Nanobody substitutions at a strand and helix of an archaeal Lrp/AsnC regulator

A methionine flanked by two acidic residues marked the site, on a stretch of strand next to a helix. The target was an Lrp/AsnC family transcriptional regulator from a Candidatus Bathyarchaeota archaeon, possibly a single domain of it, and the binder was a nanobody. All structures, and every rise or fall in binding, came from computation and were never checked by experiment.

Target: MIEAYVLLRIKPGQDRSVFRKVKKLKRVTEMDTVYGEYDLLIKVQVETMEDLDSFIFDTVRAIKGVERSTTLITIEPPVEGKGR

Starting nanobody: EVQLVESGGGLVEAGGSLRLSCVASGLTSSIKGMAWFRQVPGQEREFVSHIIWSDGSTYYADSVKGRFTISRDNAKNAMYLQMNELKPDDTAVYYCAAATYIIRLNFHPGLYNFWGQGTQVTVSS

A model of the two together, with the target as the first chain:
């Protein structure tokens, strides 16, 4: 199971349309609006890296009104107390 | 599909209290968060309060902090809003909303999947 955060920049005037489409996506587990360079933050959960790549390119970036996206894949941090 | 039904609205004098209820039915296992919004005619819906269903974390708009308390009853699939020290500015239609994902930062009305039909709260001076 792979978890990633995806930041979306939405074309001005198209936020309601994009929100409507994104909130139907079952792989989305968290959603928040944000201020700054991006407009929407989502957390996604998929089975494999291939599924993540396909979801980002074929589903998220295909949504009309999404100008760009940035994906941050979560990793498990090192166990505290190990000498590495 | 989730259906939401609000109750408990009414007319109350300033300084009084009301308790709103929202009961969810249908595919309620999909609910990850629930919220109260309110709306005055001619204005957009205003966030009041949100609760994360799994851990009970609560969030409030600054205008209601200390006066309103959101709570849940998982067994009844119900959410409540206890409204104390009501002011005329609290007069609005109150809406129950639910989301199928976790919302933590900005409780934008466009992020919620399901909405109730609303219950009127009127606070007279």

Numbering ran sequentially along each chain, with no antibody scheme applied. The nanobody began with its CDR3 loop lying along the target's T29 to T33 strand and reaching the helix residues F19 and K23. Substituted residues were always the binder's, and lay in CDR3 unless noted. Each round was built on the working design, the best found up to then, and compared with it.

Round 1. Y101Q+I102Y. Y101 had packed against the target's K23, T29, E30 and M31, while I102 made backbone hydrogen bonds with T29 and M31 and rested against E30. Predicted consequence of the pair: greatly weakened binding. The variant had no reliable placement on the target and was dropped. Glutamine probably could not replace a broad ring lying across four residues, although the two substitutions were not separated.

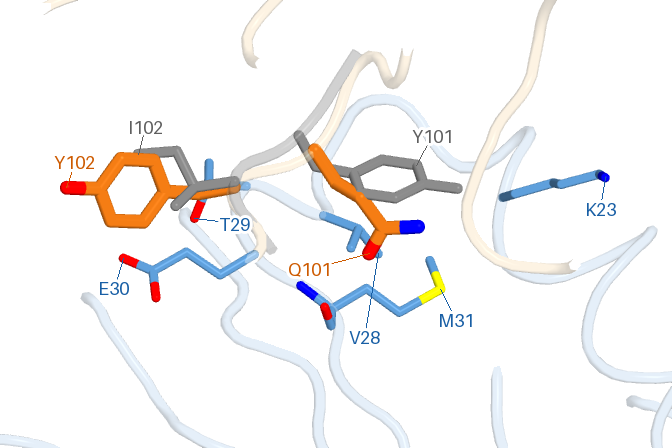
Y101Q+I102Y overlaid on the earlier pose near target K23, T29, E30 and M31, with old side chains gray, new ones orange and target residues blue. Only one of the repeated predictions is pictured each time, with dashes for its possible hydrogen bonds; a bond that most other predictions lack is treated as absent in the text.

Round 2. I102Y+H108I. I102 again supplied the backbone pairing with the target's T29 and M31, and H108 had lain against F19 and T33. For this variant, predicted affinity rose, and it became the working design. Y102 kept all the contacts of isoleucine, and I108 packed on F19, while binder N106 lost its packing against T33. A nonpolar side chain may have suited the phenylalanine better than histidine did, but the gain belonged to the pair. Tyrosine was evidently tolerated at 102, which pointed to Y101Q as the trouble in round 1.

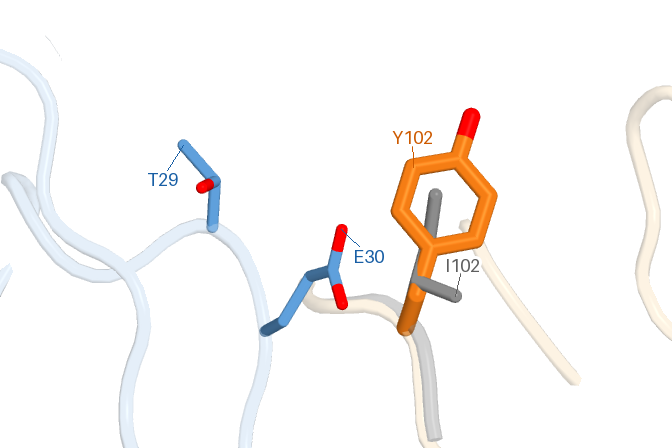
I102Y beside target T29 and E30.

Round 3. Y101F+Y112M. Y101 had covered the target's K23, T29, E30 and M31, and the backbone of Y112 had hydrogen-bonded to K23. Incorporating both was predicted to reduce affinity, so neither was kept. F101 touched the same four residues and M112 retained the backbone bond, leaving the loss unexplained by the contacts.

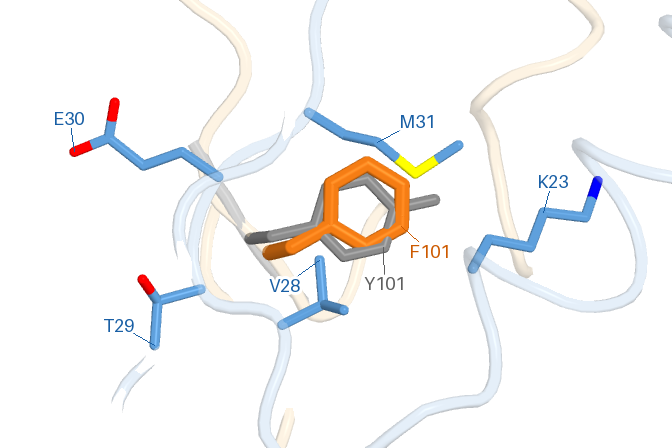
Y101F among target K23, V28, T29, E30 and M31.

Round 4. Y101I+L105K. Y101 had spanned the target's K23 and the start of the strand, and L105 had both packed on D32 and bonded to it through its backbone. The computed consequence was much weaker binding, and the pair was discarded. No dependable binding position emerged. Isoleucine may have been too small to stand in for the ring, and a lysine near an aspartate, attractive on paper, did not rescue the variant.

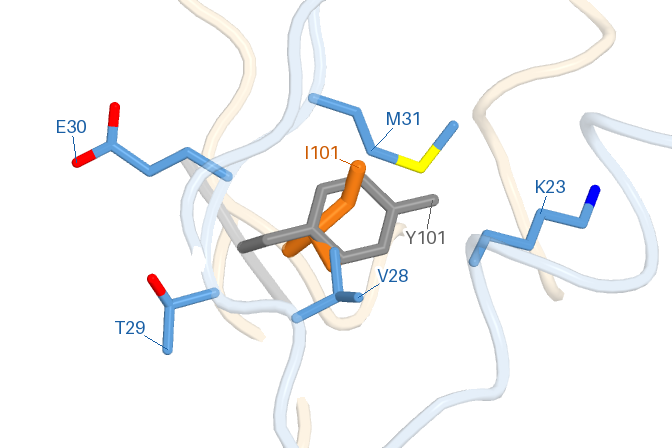
Y101I with target K23, T29, E30 and M31.

Round 5. L105K+L111F. L105 had sat against the target's D32, and in the working design L111 packed on F19 and M31. For this variant, expected affinity fell steeply, and the working design stood. The model could not settle how the two proteins met. Lysine may have packed less well than leucine, or phenylalanine may have crowded the space between helix and strand.

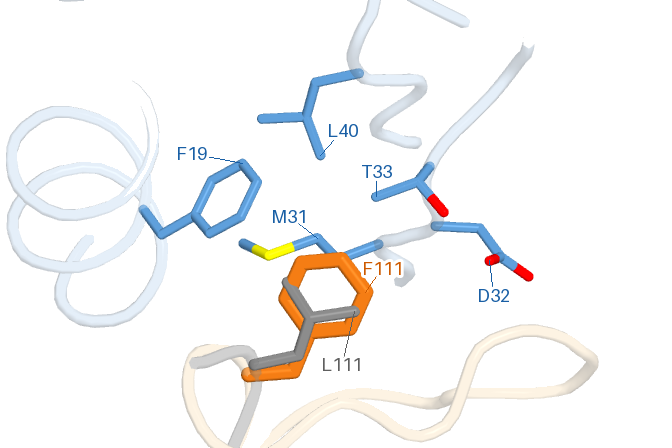
L111F near target F19, M31, D32, T33 and L40.

Round 6. Y102L+N106H. Y102 had paired with the backbone of target T29 and M31 and touched E30. N106 had bonded through its backbone to D32, and also to both the backbone and side chain of T33. Incorporating the two was predicted to cut affinity sharply, and they were set aside. The docking was too uncertain to show contacts. Since position 102 had already accepted two quite different side chains, the likelier cause was that histidine could not reproduce the hydrogen bonds of the small asparagine amide.

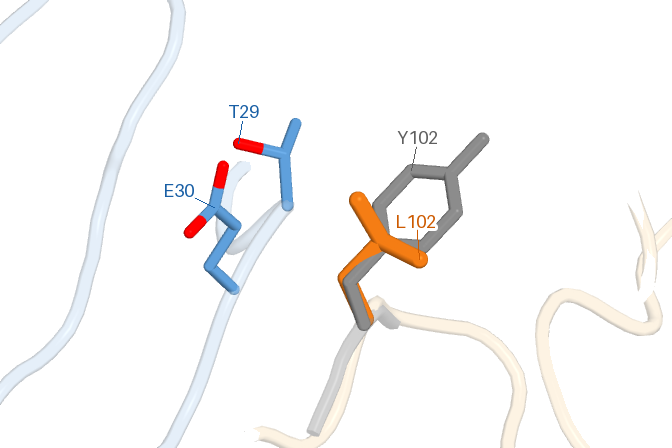
Y102L superimposed on the earlier pose, next to target T29 and E30.

Round 7. I103Q+N106G. I103 had only grazed the target's M31 and D32, whereas N106 was hydrogen-bonded to D32 and T33. Modelled consequence: a large loss of binding, so the pair went no further. No trustworthy complex was obtained. Glycine removed the amide and would have loosened the loop, which fitted a need for asparagine at 106, though I103Q could also have contributed.

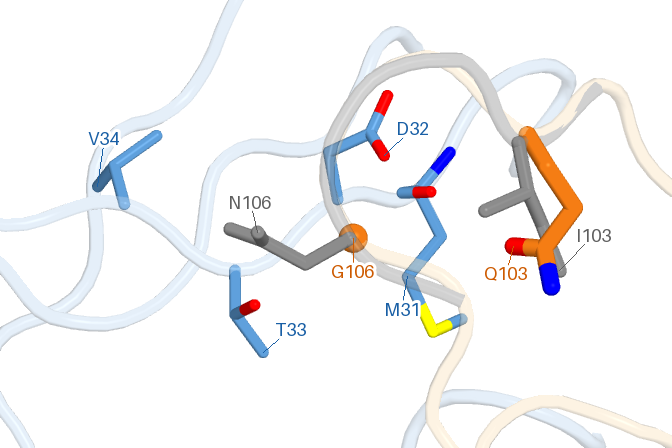
N106G+I103Q laid over the earlier pose, along target M31, D32, T33 and V34.

Round 8. R104K+L111Y. R104 had formed a salt bridge with the target's E30 and a backbone hydrogen bond to D32, and L111 had leaned on F19 and M31. For this variant, predicted affinity dropped far below that of the working design, which was retained. Its position on the target was unresolved. Lysine preserved the charge but lacked arginine's reach and forked hydrogen bonding, and tyrosine put a large ring with a polar tip into a greasy spot. Either might have been enough.

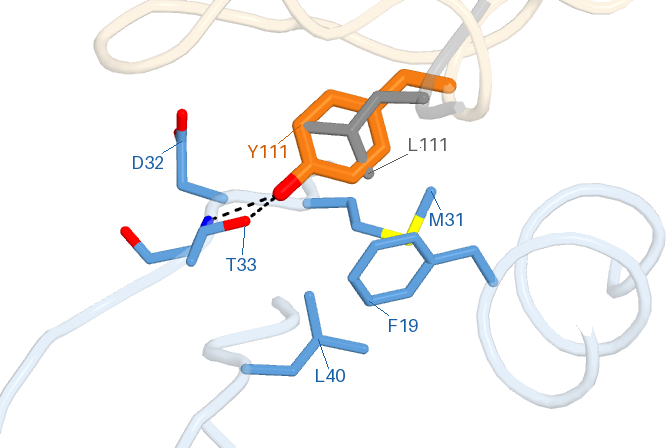
L111Y near target F19, M31, D32, T33 and L40.

Round 9. R104D+I108Y. R104 had been paired with the target's E30, and I108 had packed on F19. Incorporating these was expected to lower affinity drastically, and neither was carried forward. No convincing arrangement of the complex remained. Aspartate placed a negative charge close to E30 and D32, plausibly turning attraction into repulsion, and any effect of the bulkier Y108 could not be told apart.

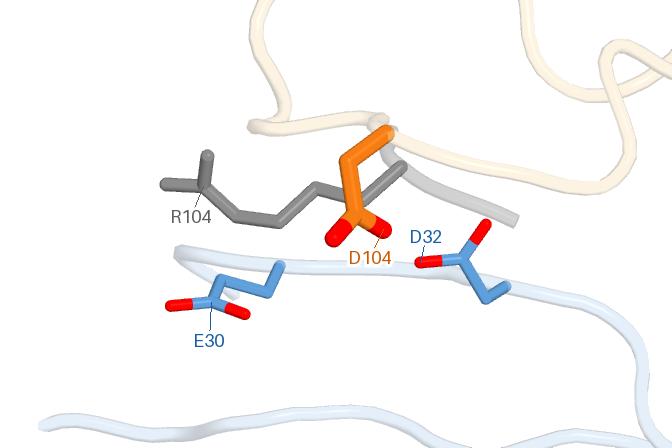
R104D overlaid on the earlier pose, with target E30 and D32.

Round 10. Y101R+G110Y. Y101 had lain over the target's K23, T29, E30 and M31, and the backbone of G110 had bonded to K23. The predicted consequence was severely weakened binding, and the variant was rejected. It could not be docked with any certainty. Arginine would have brought a positive charge next to K23, and tyrosine may not have fitted the space or backbone shape available to glycine.

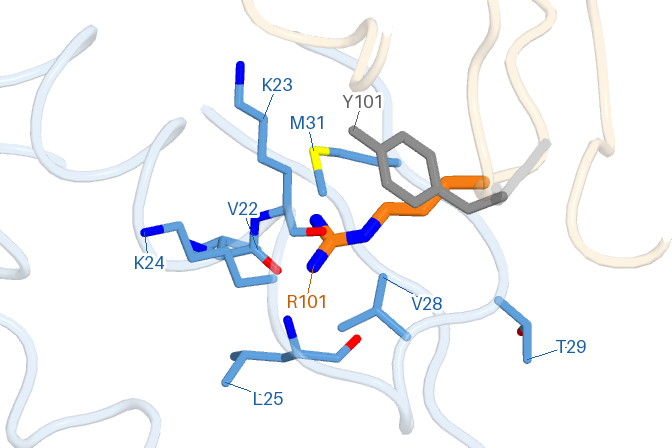
Y101R superimposed on the earlier pose, near target K23, K24, V28, T29 and M31.

Round 11. S57R+Y102V. S57, in CDR2, had made no lasting contact with the target, and Y102 had paired with T29 and M31 while touching E30. For this variant, computed affinity rose, and it became the working design. R57 stayed out of steady contact and V102 kept the same interactions, so the contacts did not account for the gain. Valine generally favors strand conformations, which may have helped at a position that bonded through its backbone, but its effect was not isolated.

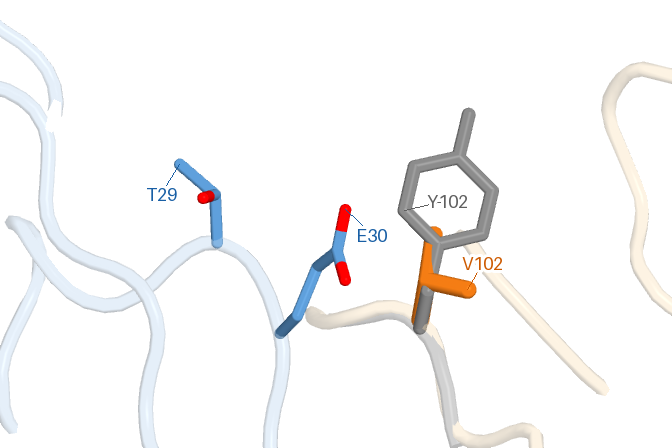
Y102V beside target T29 and E30.

Round 12. Y101F+P109D. Y101 still packed on the target's K23, T29, E30 and M31, and P109 had no consistent partner. Incorporating the pair was predicted to boost affinity, and both entered the working design. F101 kept the four contacts, D109 formed a salt bridge with R16 on the target's helix, and binder L111 gained packing on F19. The new charge pair was the most plausible reason, since Y101F had also appeared in the setback of round 3, but P109D was never tried alone.

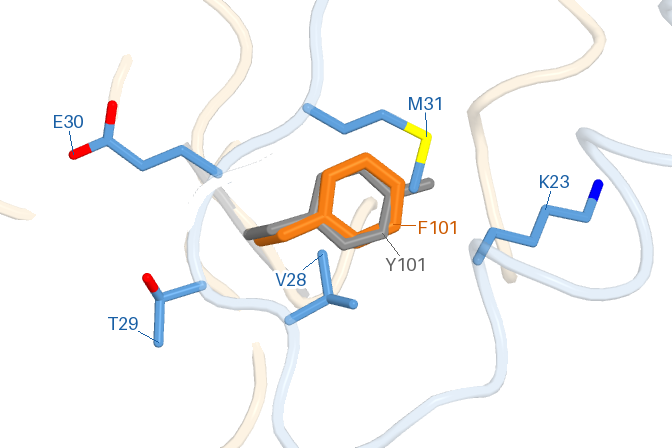
Y101F among target K23, V28, T29, E30 and M31.

Round 13. F101I+L111W. F101 had covered the target's K23, T29, E30 and M31, and L111 had packed on F19 and M31. Expected consequence: far weaker binding, and the pair was dropped. The nanobody no longer had a well-defined position. Both residues bordering M31 had changed shape, one losing its ring and the other gaining a large one, and either could have spoiled the fit.

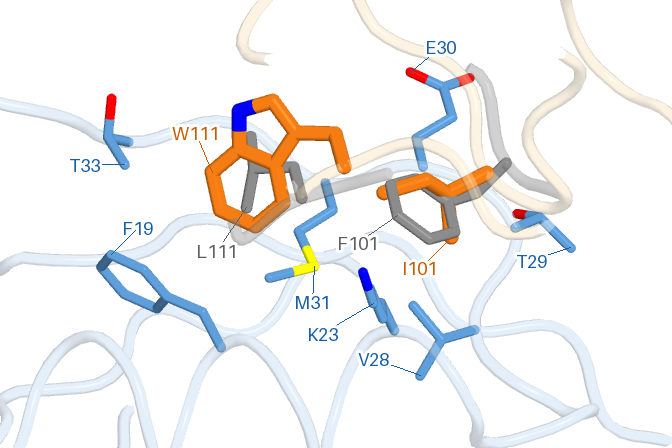
L111W+F101I around target F19, K23, T29, E30, M31 and T33.

Round 14. K32R+Y112M. The binder's K32, in CDR1, had no steady contact with the target, and Y112 had bonded to K23 through its backbone. For this variant, predicted affinity stayed about level, and the working design was left unchanged. R32 likewise found no regular partner, and M112 kept the bond. This suggested that the tyrosine ring at 112 was not essential, though it left the loss in round 3 unexplained.

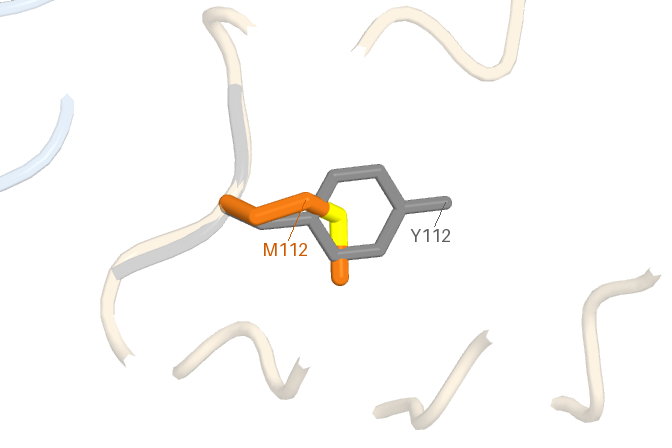
Y112M, with no target residue near enough to be drawn.

Round 15. L105I+L111W. L105 had packed on and bonded to the target's D32, and L111 had rested on F19 and M31. Incorporating both was modelled to reduce affinity greatly, so they were not adopted. No credible binding mode was found. Every aromatic tried at 111 had now accompanied a large loss, suggesting limited room there, although branching closer to the backbone at 105 may also have hurt.

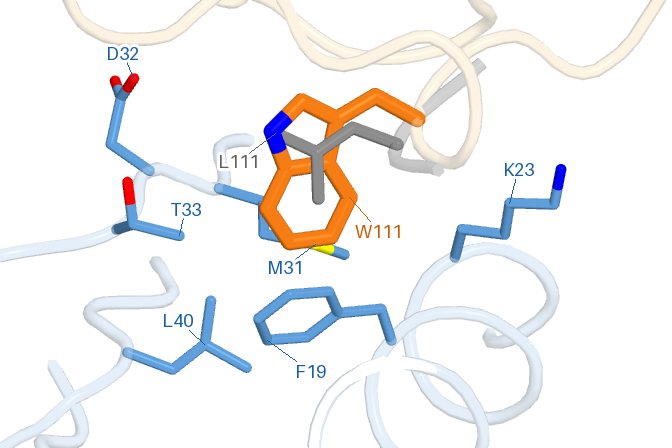
L111W near target F19, K23, M31, D32, T33 and L40.

Round 16. G110R+Y112L. G110 and Y112 had each offered a backbone hydrogen bond to the target's K23. Predicted consequence of the pair: much weaker binding, and it was discarded. The complex was left poorly defined. As methionine had kept the bond at 112, suspicion fell on G110R, which, like G110Y, added bulk at a glycine and here also put a positive charge near R16 and K23.

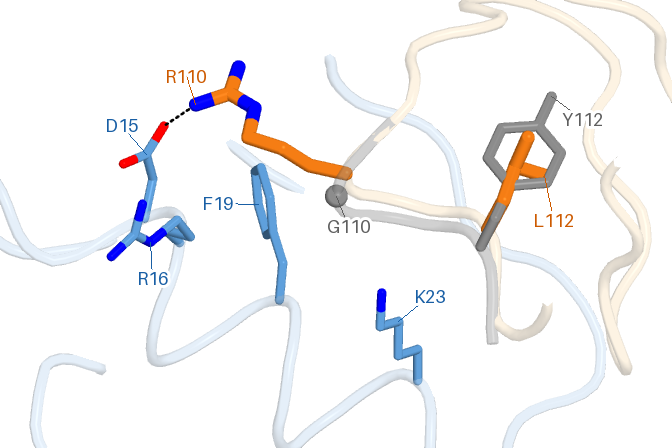
G110R+Y112L near target D15, R16, F19 and K23.

The best design overall came from round 12 and carried S57R+Y101F+I102V+H108I+P109D. It was predicted to bind far better than the starting nanobody, with a confidently modelled interface.

Final nanobody: EVQLVESGGGLVEAGGSLRLSCVASGLTSSIKGMAWFRQVPGQEREFVSHIIWSDGRTYYADSVKGRFTISRDNAKNAMYLQMNELKPDDTAVYYCAAATFVIRLNFIDGLYNFWGQGTQVTVSS

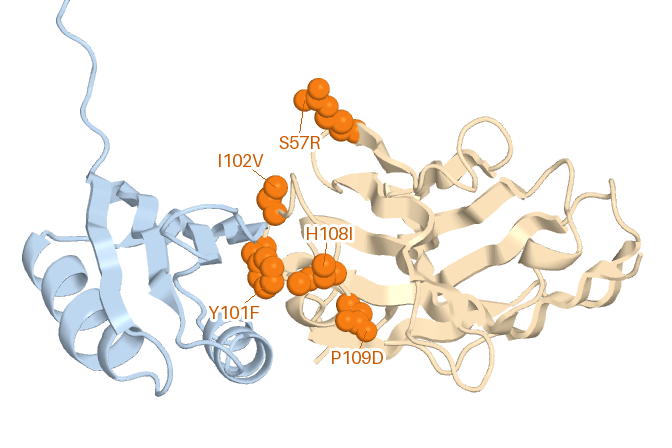
The whole final complex, with the target pale blue, the binder pale orange and side chains that differ from the start shown as orange spheres.

Because substitutions always came in pairs, the preferences at single positions were inferences. Along the target's strand, the predictions favored backbone pairing with T29 and M31 from binder position 102, where isoleucine, tyrosine and valine all served. They also favored arginine at 104 to meet E30, leucine at 105 against D32, and asparagine at 106 to bond with T33.

Toward the helix, they favored an aromatic ring at 101 across K23 and M31, isoleucine at 108 on F19, aspartate at 109 opposite R16, and leucine at 111 between F19 and M31. The target's K23 was held by the backbones of binder G110 and Y112, with N113 bonding to its main chain. The changes to avoid, on these predictions, were a non-aromatic residue at 101, an aromatic one at 111, bulk at 110, and replacement of R104, L105 or N106, even by a close relative.